The target was a sequence from the histidine biosynthesis bifunctional protein HisIE of Actinomycetes, possibly a single domain. Its binding site combined a helical surface with a neighbouring stretch of strand.

Target sequence: MAAIIQQHDTGEVLMLGWMDDEALRRTLTSGRVTFWSRSRQTYWRKGDTSGHQQLVRSAARDCDGDALLIQVHQVGAACHTGTRTCFDGRALPVVEGPAPADA

Starting nanobody (VHH): QVQLVESGGGLVQPGGSLRLSCAASGSISSFILMGWYRQAPGEQRESVASMLDTGSTFYADSVKGRFTISRDNAKNTVALQMNSLKPEDTAVYYCHAIEVVRRRLHHYWGQGTQVTVSS

The two are predicted to dock like this:
Amino acid sequence: MAAIIQQHDTGEVLMLGWMDDEALRRTLTSGRVTFWSRSRQTYWRKGDTSGHQQLVRSAARDCDGDALLIQVHQVGAACHTGTRTCFDGRALPVVEGPAPADA
Amino acid sequence: QVQLVESGGGLVQPGGSLRLSCAASGSISSFILMGWYRQAPGEQRESVASMLDTGSTFYADSVKGRFTISRDNAKNTVALQMNSLKPEDTAVYYCHAIEVVRRRLHHYWGQGTQVTVSS
Repeated sequence: MAAIIQQHDTGEVLMLGWMDDEALRRTLTSGRVTFWSRSRQTYWRKGDTSGHQQLVRSAARDCDGDALLIQVHQVGAACHTGTRTCFDGRALPVVEGPAPADA
Repeated sequence: QVQLVESGGGLVQPGGSLRLSCAASGSISSFILMGWYRQAPGEQRESVASMLDTGSTFYADSVKGRFTISRDNAKNTVALQMNSLKPEDTAVYYCHAIEVVRRRLHHYWGQGTQVTVSS
């Protein structure tokens, strides 16, 4: 299932990863975020290579139980590209939705 | 406040069986994870078996096929059936649980129950 990784104090969304039940168990029991790689068929603990660990503060399932929210303290950059989040520098152009016009 | 209390430990001969039970003071349906750890003298505490709130079970390789974890939500207990016991299973066994309260993880541990496998 998809796992949303969020900085616990700022609310910053850091990245999206994938967890099966074993990855979730490892994450909950170790206090370090562990993902499942579908392509490599293996588990990987965030920060083992880079040192940019994701230290667990909280976990929740979404209302349908098919996604996870994991709040963390992020050490350094969350993205393999070196940016704080995996969304940095990748903005899409938008037309803003109308504000409530008559507030 | 959650409290976990283990029972069912004891002395058993190799090849024997024991059933450990862990009673929780809170509802076990509120635990995202429950399980069992063990610690032998001079060794680190190790995971033995655990169960997610979804019913998914996990076992250490050394106990697969011999140990079975189960939950009884009506009795608010988690149990560990230990069959084909070996001397290397000798340890203090601890009940462990993780609860999410107000989006924070809370870990709870029992006091432990001694399991001794000796002829």

All structures and outcomes described here were computed, and none was measured in an experiment. Residues are numbered sequentially along each chain, not by an antibody scheme.

The target's helix presented Asp21, Glu22, Leu24, Arg25, Leu28 and Thr29, and its strand contributed Val56, Arg57, Ser58, Ala59 and Arg61. Each round made one mutation in the nanobody and compared the result with the parent, the best design up to that point.

## Round 1: Arg104 in CDR3

R104I reduced predicted binding. The binder's Arg104 had sat near the target's Arg57, so isoleucine removed a pairing of like charges, yet the variant could not be placed reliably on the target. The contacts did not explain the loss.

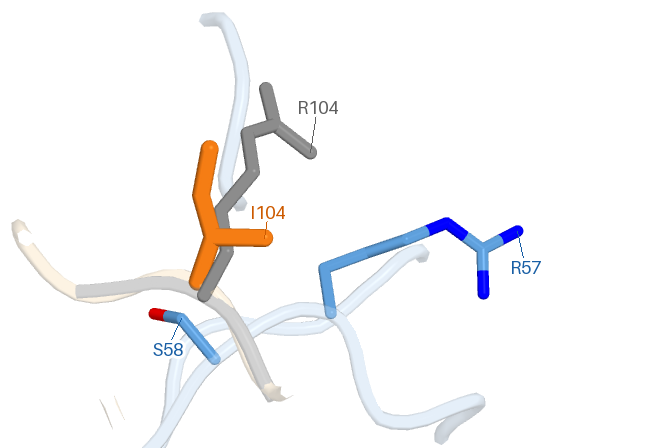
R104I is shown beside target Arg57 and Ser58, with the old side chain gray, the new one orange and target residues blue. These views use one predicted model apiece and draw its polar contacts as dashes; only those that persist from model to model count as bonds in the text.

## Round 2: His106 in CDR3

H106Q improved predicted binding and was carried forward. Neither histidine nor glutamine made a lasting contact with the target. Any benefit was probably indirect, perhaps through the shape of the loop around the neighbouring Leu105.

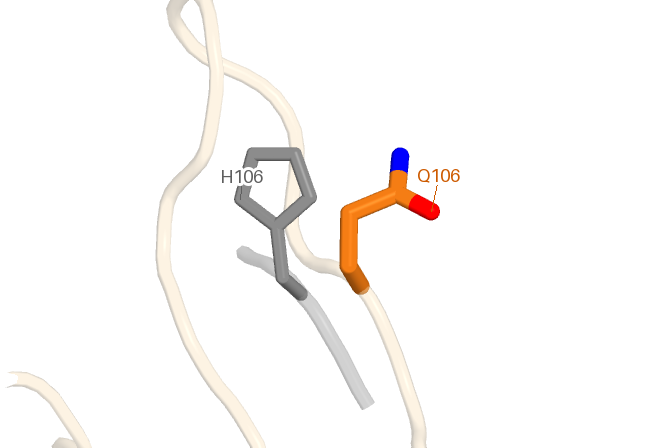
H106Q is shown with no target residue near enough to be drawn.

## Round 3: Leu105 in CDR3

L105I was computed to be unfavorable. Leucine had rested against the target's Leu28, Val56 and Ser58, while its backbone formed a hydrogen bond with the backbone of Arg57. Isoleucine kept Leu28 and Ser58 and reached Ala59, but lost Val56 and the hydrogen bond. Because isoleucine branches closer to the main chain, it may have disturbed the loop's alignment with the strand.

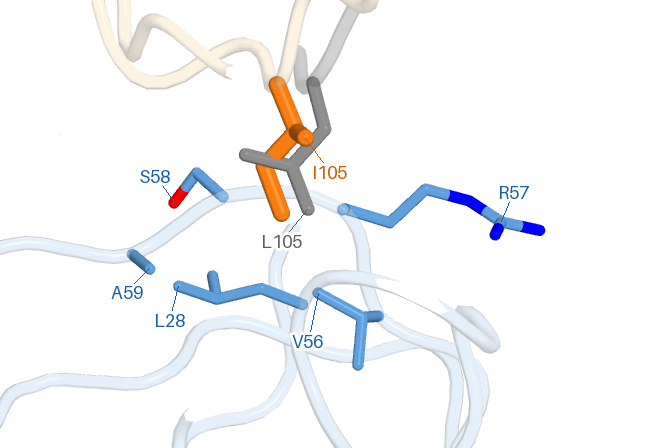
L105I is shown with target Leu28 and Val56 through Ala59.

## Round 4: Ile32 in CDR1

With I32S, predicted binding was much weaker. Isoleucine had made a hydrophobic contact with the target's Leu28, and the serine variant had no dependable binding mode. A small hydroxyl side chain was probably unable to cover that nonpolar surface.

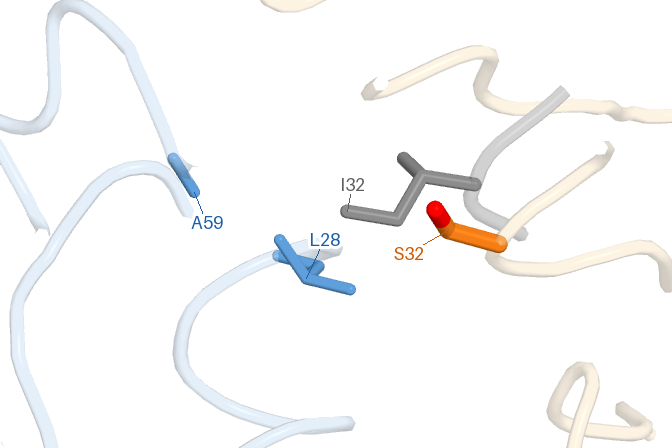
I32S is shown next to target Leu28 and Ala59.

## Round 5: Leu52 in CDR2

L52F left predicted binding essentially unchanged, and the parent was retained. Phenylalanine preserved leucine's contacts with the target's Asp21 and Leu24 and added Arg25. Meanwhile, the binder's Leu33 lost its contact with Arg25, and its Phe58 lost Asp21. The larger ring seemed to redistribute packing without a net gain.

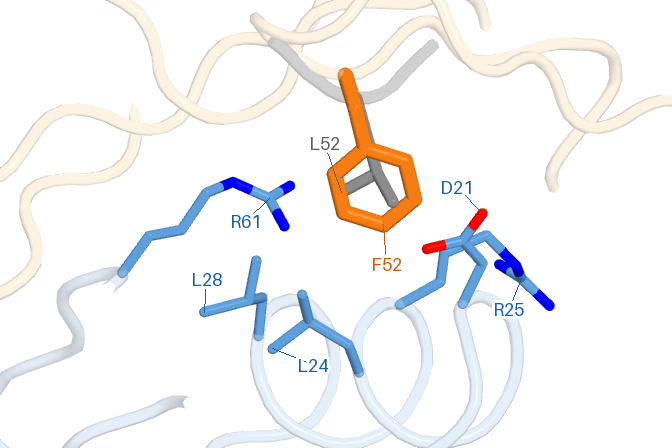
L52F is shown among target Asp21, Leu24, Arg25, Leu28 and Arg61.

## Round 6: Leu33 in CDR1

The modelled interface deteriorated sharply with L33R. Leucine had lain against the target's Arg25, whose long side chain offers a surface for nonpolar packing. The variant's position on the target became uncertain, plausibly because it lost this fit and also set a bulky positive residue beside another.

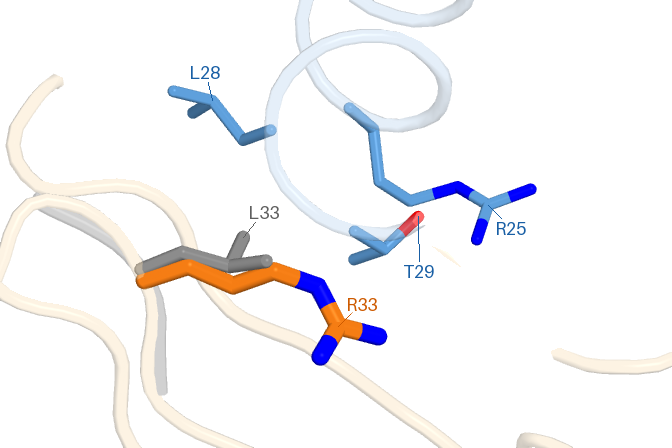
The L33R variant is laid onto the earlier design's pose, beside target Arg25, Leu28 and Thr29.

## Round 7: Ile98 in CDR3

I98M greatly reduced predicted binding. Isoleucine had touched the target's Leu28 and Thr29, whereas methionine gave no well-defined complex. Both residues are hydrophobic, which suggested that the compact, branched shape mattered and that a longer, more flexible chain could not replace it.

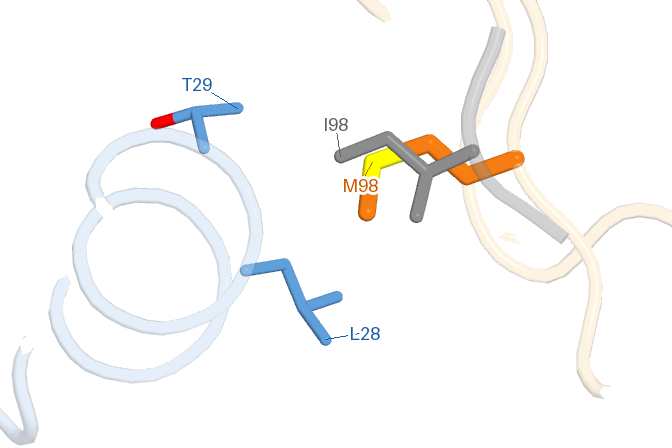
I98M is shown with target Leu28 and Thr29.

## Round 8: Leu33 in CDR1

L33S was computed to be strongly unfavorable. The leucine contact with the target's Arg25 again gave way to an unreliable placement. Since serine is small and neutral, repulsion or crowding could not explain both results at this position. Loss of leucine's packing was the likelier common cause.

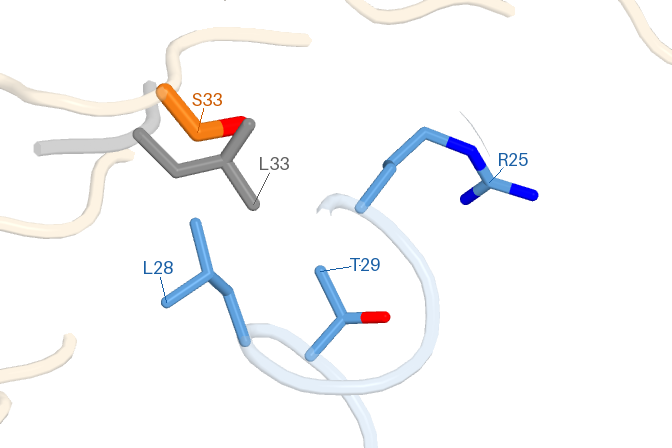
L33S is shown near target Arg25, Leu28 and Thr29.

## Round 9: Ser56 in CDR2

Predicted binding was stronger with S56K, which joined H106Q in the parent. Serine had both touched the target's Asp21 and formed a hydrogen bond with it, while lysine kept only the packing. Its positive charge may have suited the acidic patch of Asp21 and Glu22, but no salt bridge appeared, so the contacts alone did not account for the gain.

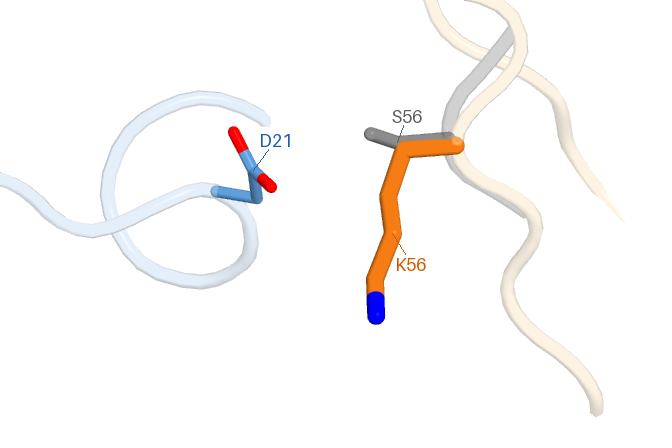
S56K is shown beside target Asp21.

## Round 10: Leu105 in CDR3

L105F made predicted binding far weaker. Leucine had fitted between the target's helix and strand, touching Leu28, Val56 and Ser58 and pairing with the Arg57 backbone. No convincing arrangement emerged with phenylalanine, whose rigid ring was probably too large for that space.

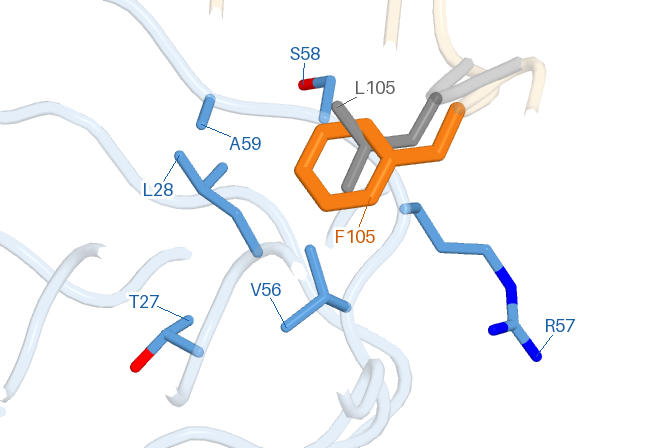
L105F is shown with target Thr27, Leu28 and Val56 through Ala59.

## Round 11: Leu105 in CDR3

L105P caused a large drop in predicted binding. Leucine's contacts with helix and strand were replaced by an uncertain docking. Proline restricts the main chain and has no amide hydrogen to donate, so it may have disrupted both the packing and the backbone pairing with the target's Arg57.

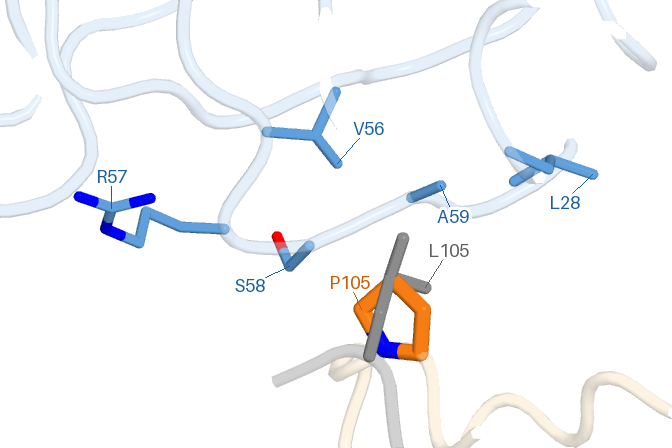
L105P is shown alongside target Leu28 and Val56 through Ala59.

## Round 12: Leu52 in CDR2

With L52D, the modelled interface deteriorated severely. Leucine had leaned on the target's Asp21 and Leu24, and the aspartate variant found no settled position. The mutation presumably removed hydrophobic cover from Leu24 while bringing a negative charge close to Asp21. The earlier tolerance of phenylalanine fitted a preference for nonpolar side chains here.

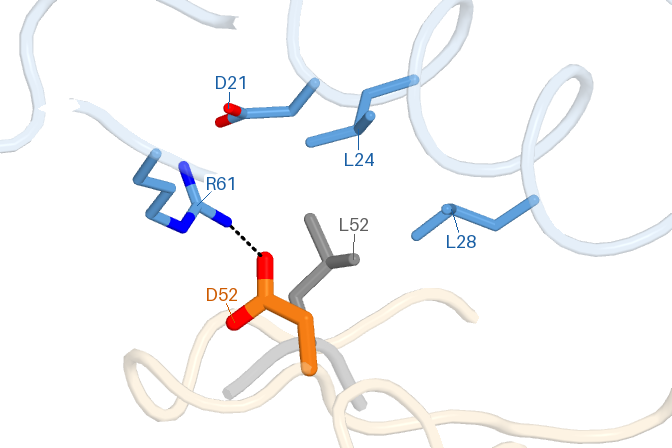
L52D is shown among target Asp21, Leu24, Leu28 and Arg61.

## Round 13: Phe58 in CDR2

Predicted binding was about the same after F58K, so the mutation was not kept. Phenylalanine had spanned the target's Asp21, Glu22 and Arg25. Lysine lost Asp21, retained the other two and formed a salt bridge with Glu22. Arg25 also gained a hydrogen bond from the binder's Ser50 and packing from its Leu52. These interactions apparently offset the loss of the ring.

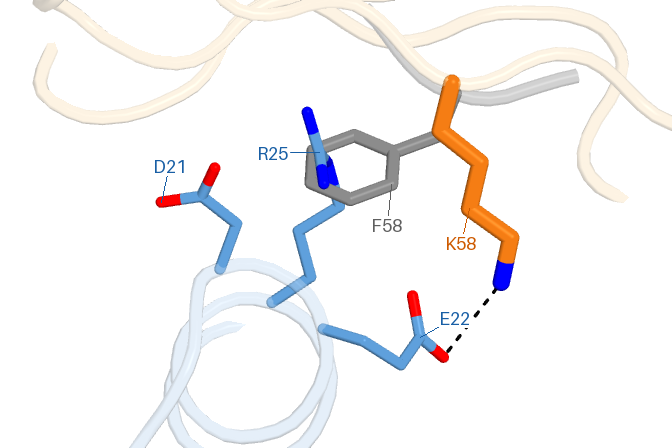
F58K is shown with target Asp21, Glu22 and Arg25.

## Round 14: Leu105 in CDR3

L105I, now made in the parent containing Lys56, greatly reduced predicted binding. Isoleucine touched only the target's Ser58, giving up Leu28, Val56 and the backbone hydrogen bond with Arg57. The binder's Arg104 also lost its packing against Arg57. The penalty exceeded that of round 3, in keeping with the wider loss of contacts, although why the two parents responded differently was unclear.

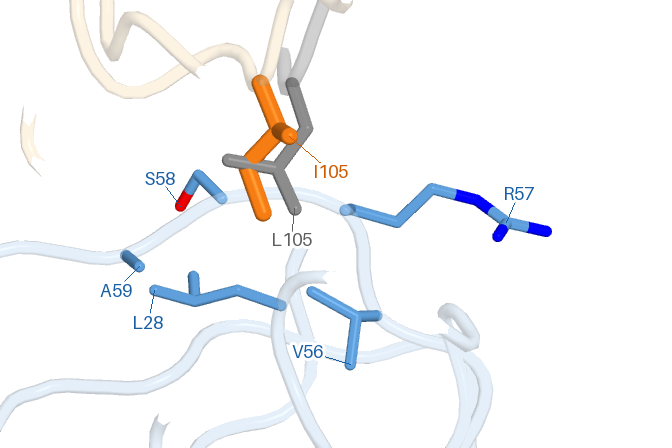
L105I is shown near target Leu28 and Val56 through Ala59.

## Round 15: Phe58 in CDR2

F58L weakened predicted binding. Leucine retained the target's Asp21 and Arg25 but lost Glu22, and a new contact between the binder's Ser50 and Arg25 apparently did not compensate. Phenylalanine and lysine had both reached Glu22, suggesting that this contact was worth preserving.

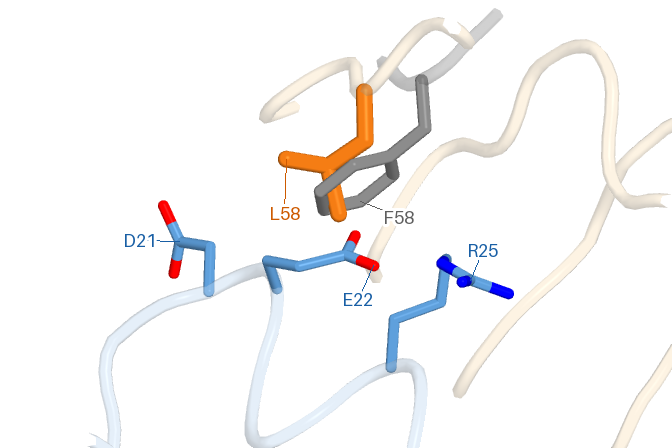
F58L is shown beside target Asp21, Glu22 and Arg25.

## Round 16: Ile32 in CDR1

The modelled interface improved with I32L, and the mutation was kept. Leucine maintained the contact with the target's Leu28 and added Ala59. Moving the branch point outward probably let a side chain of the same size bridge helix and strand.

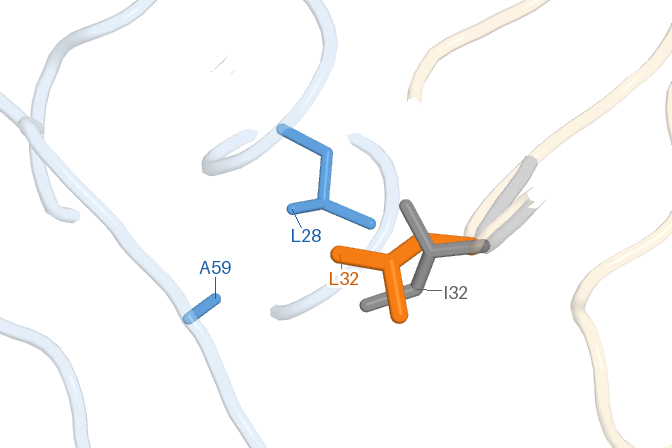
I32L is shown with target Leu28 and Ala59.

## The resulting design

The best design combined I32L, S56K and H106Q. Its predicted binding was far stronger than that of the starting nanobody, and its interface was modelled with confidence.

Final sequence: QVQLVESGGGLVQPGGSLRLSCAASGSISSFLLMGWYRQAPGEQRESVASMLDTGKTFYADSVKGRFTISRDNAKNTVALQMNSLKPEDTAVYYCHAIEVVRRRLQHYWGQGTQVTVSS

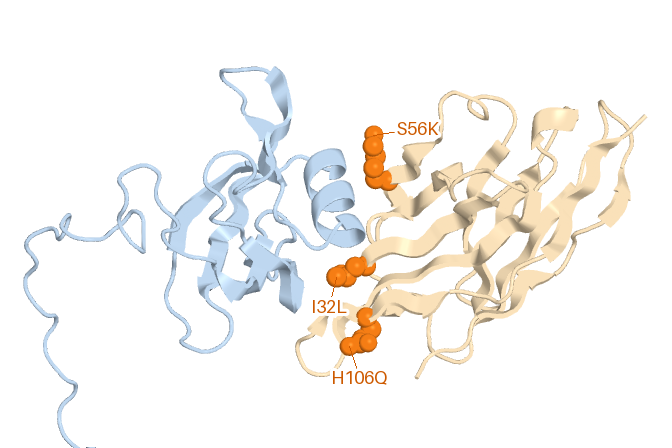
The final complex is shown with the target pale blue, the binder pale orange and the side chains that differ from the start as orange spheres.

## What this target wanted from a binder

The predictions favored closely fitted aliphatic side chains around the target's Leu28. On the binder, these were Leu32, which also reached Ala59, Ile98, which also touched Thr29, and Leu105, which paired with the Arg57 backbone. Along the helix, they favored leucine at binder position 33 against Arg25, and leucine or phenylalanine at 52 against Asp21 and Leu24.

Near the target's acidic patch, lysine was preferred to serine at binder position 56, and position 58 did best with phenylalanine or lysine, both of which reached Glu22. Glutamine was favored at 106 without a steady contact. The binder's Asp53 formed a salt bridge with the target's Arg61 in both the starting and final designs, but its importance was not tested.

The predictions argued against serine at binder positions 32 and 33, arginine at 33, aspartate at 52, leucine at 58 and isoleucine at 104. They also disfavored changes of shape within the hydrophobic centre: methionine at 98, and isoleucine, phenylalanine or proline at 105.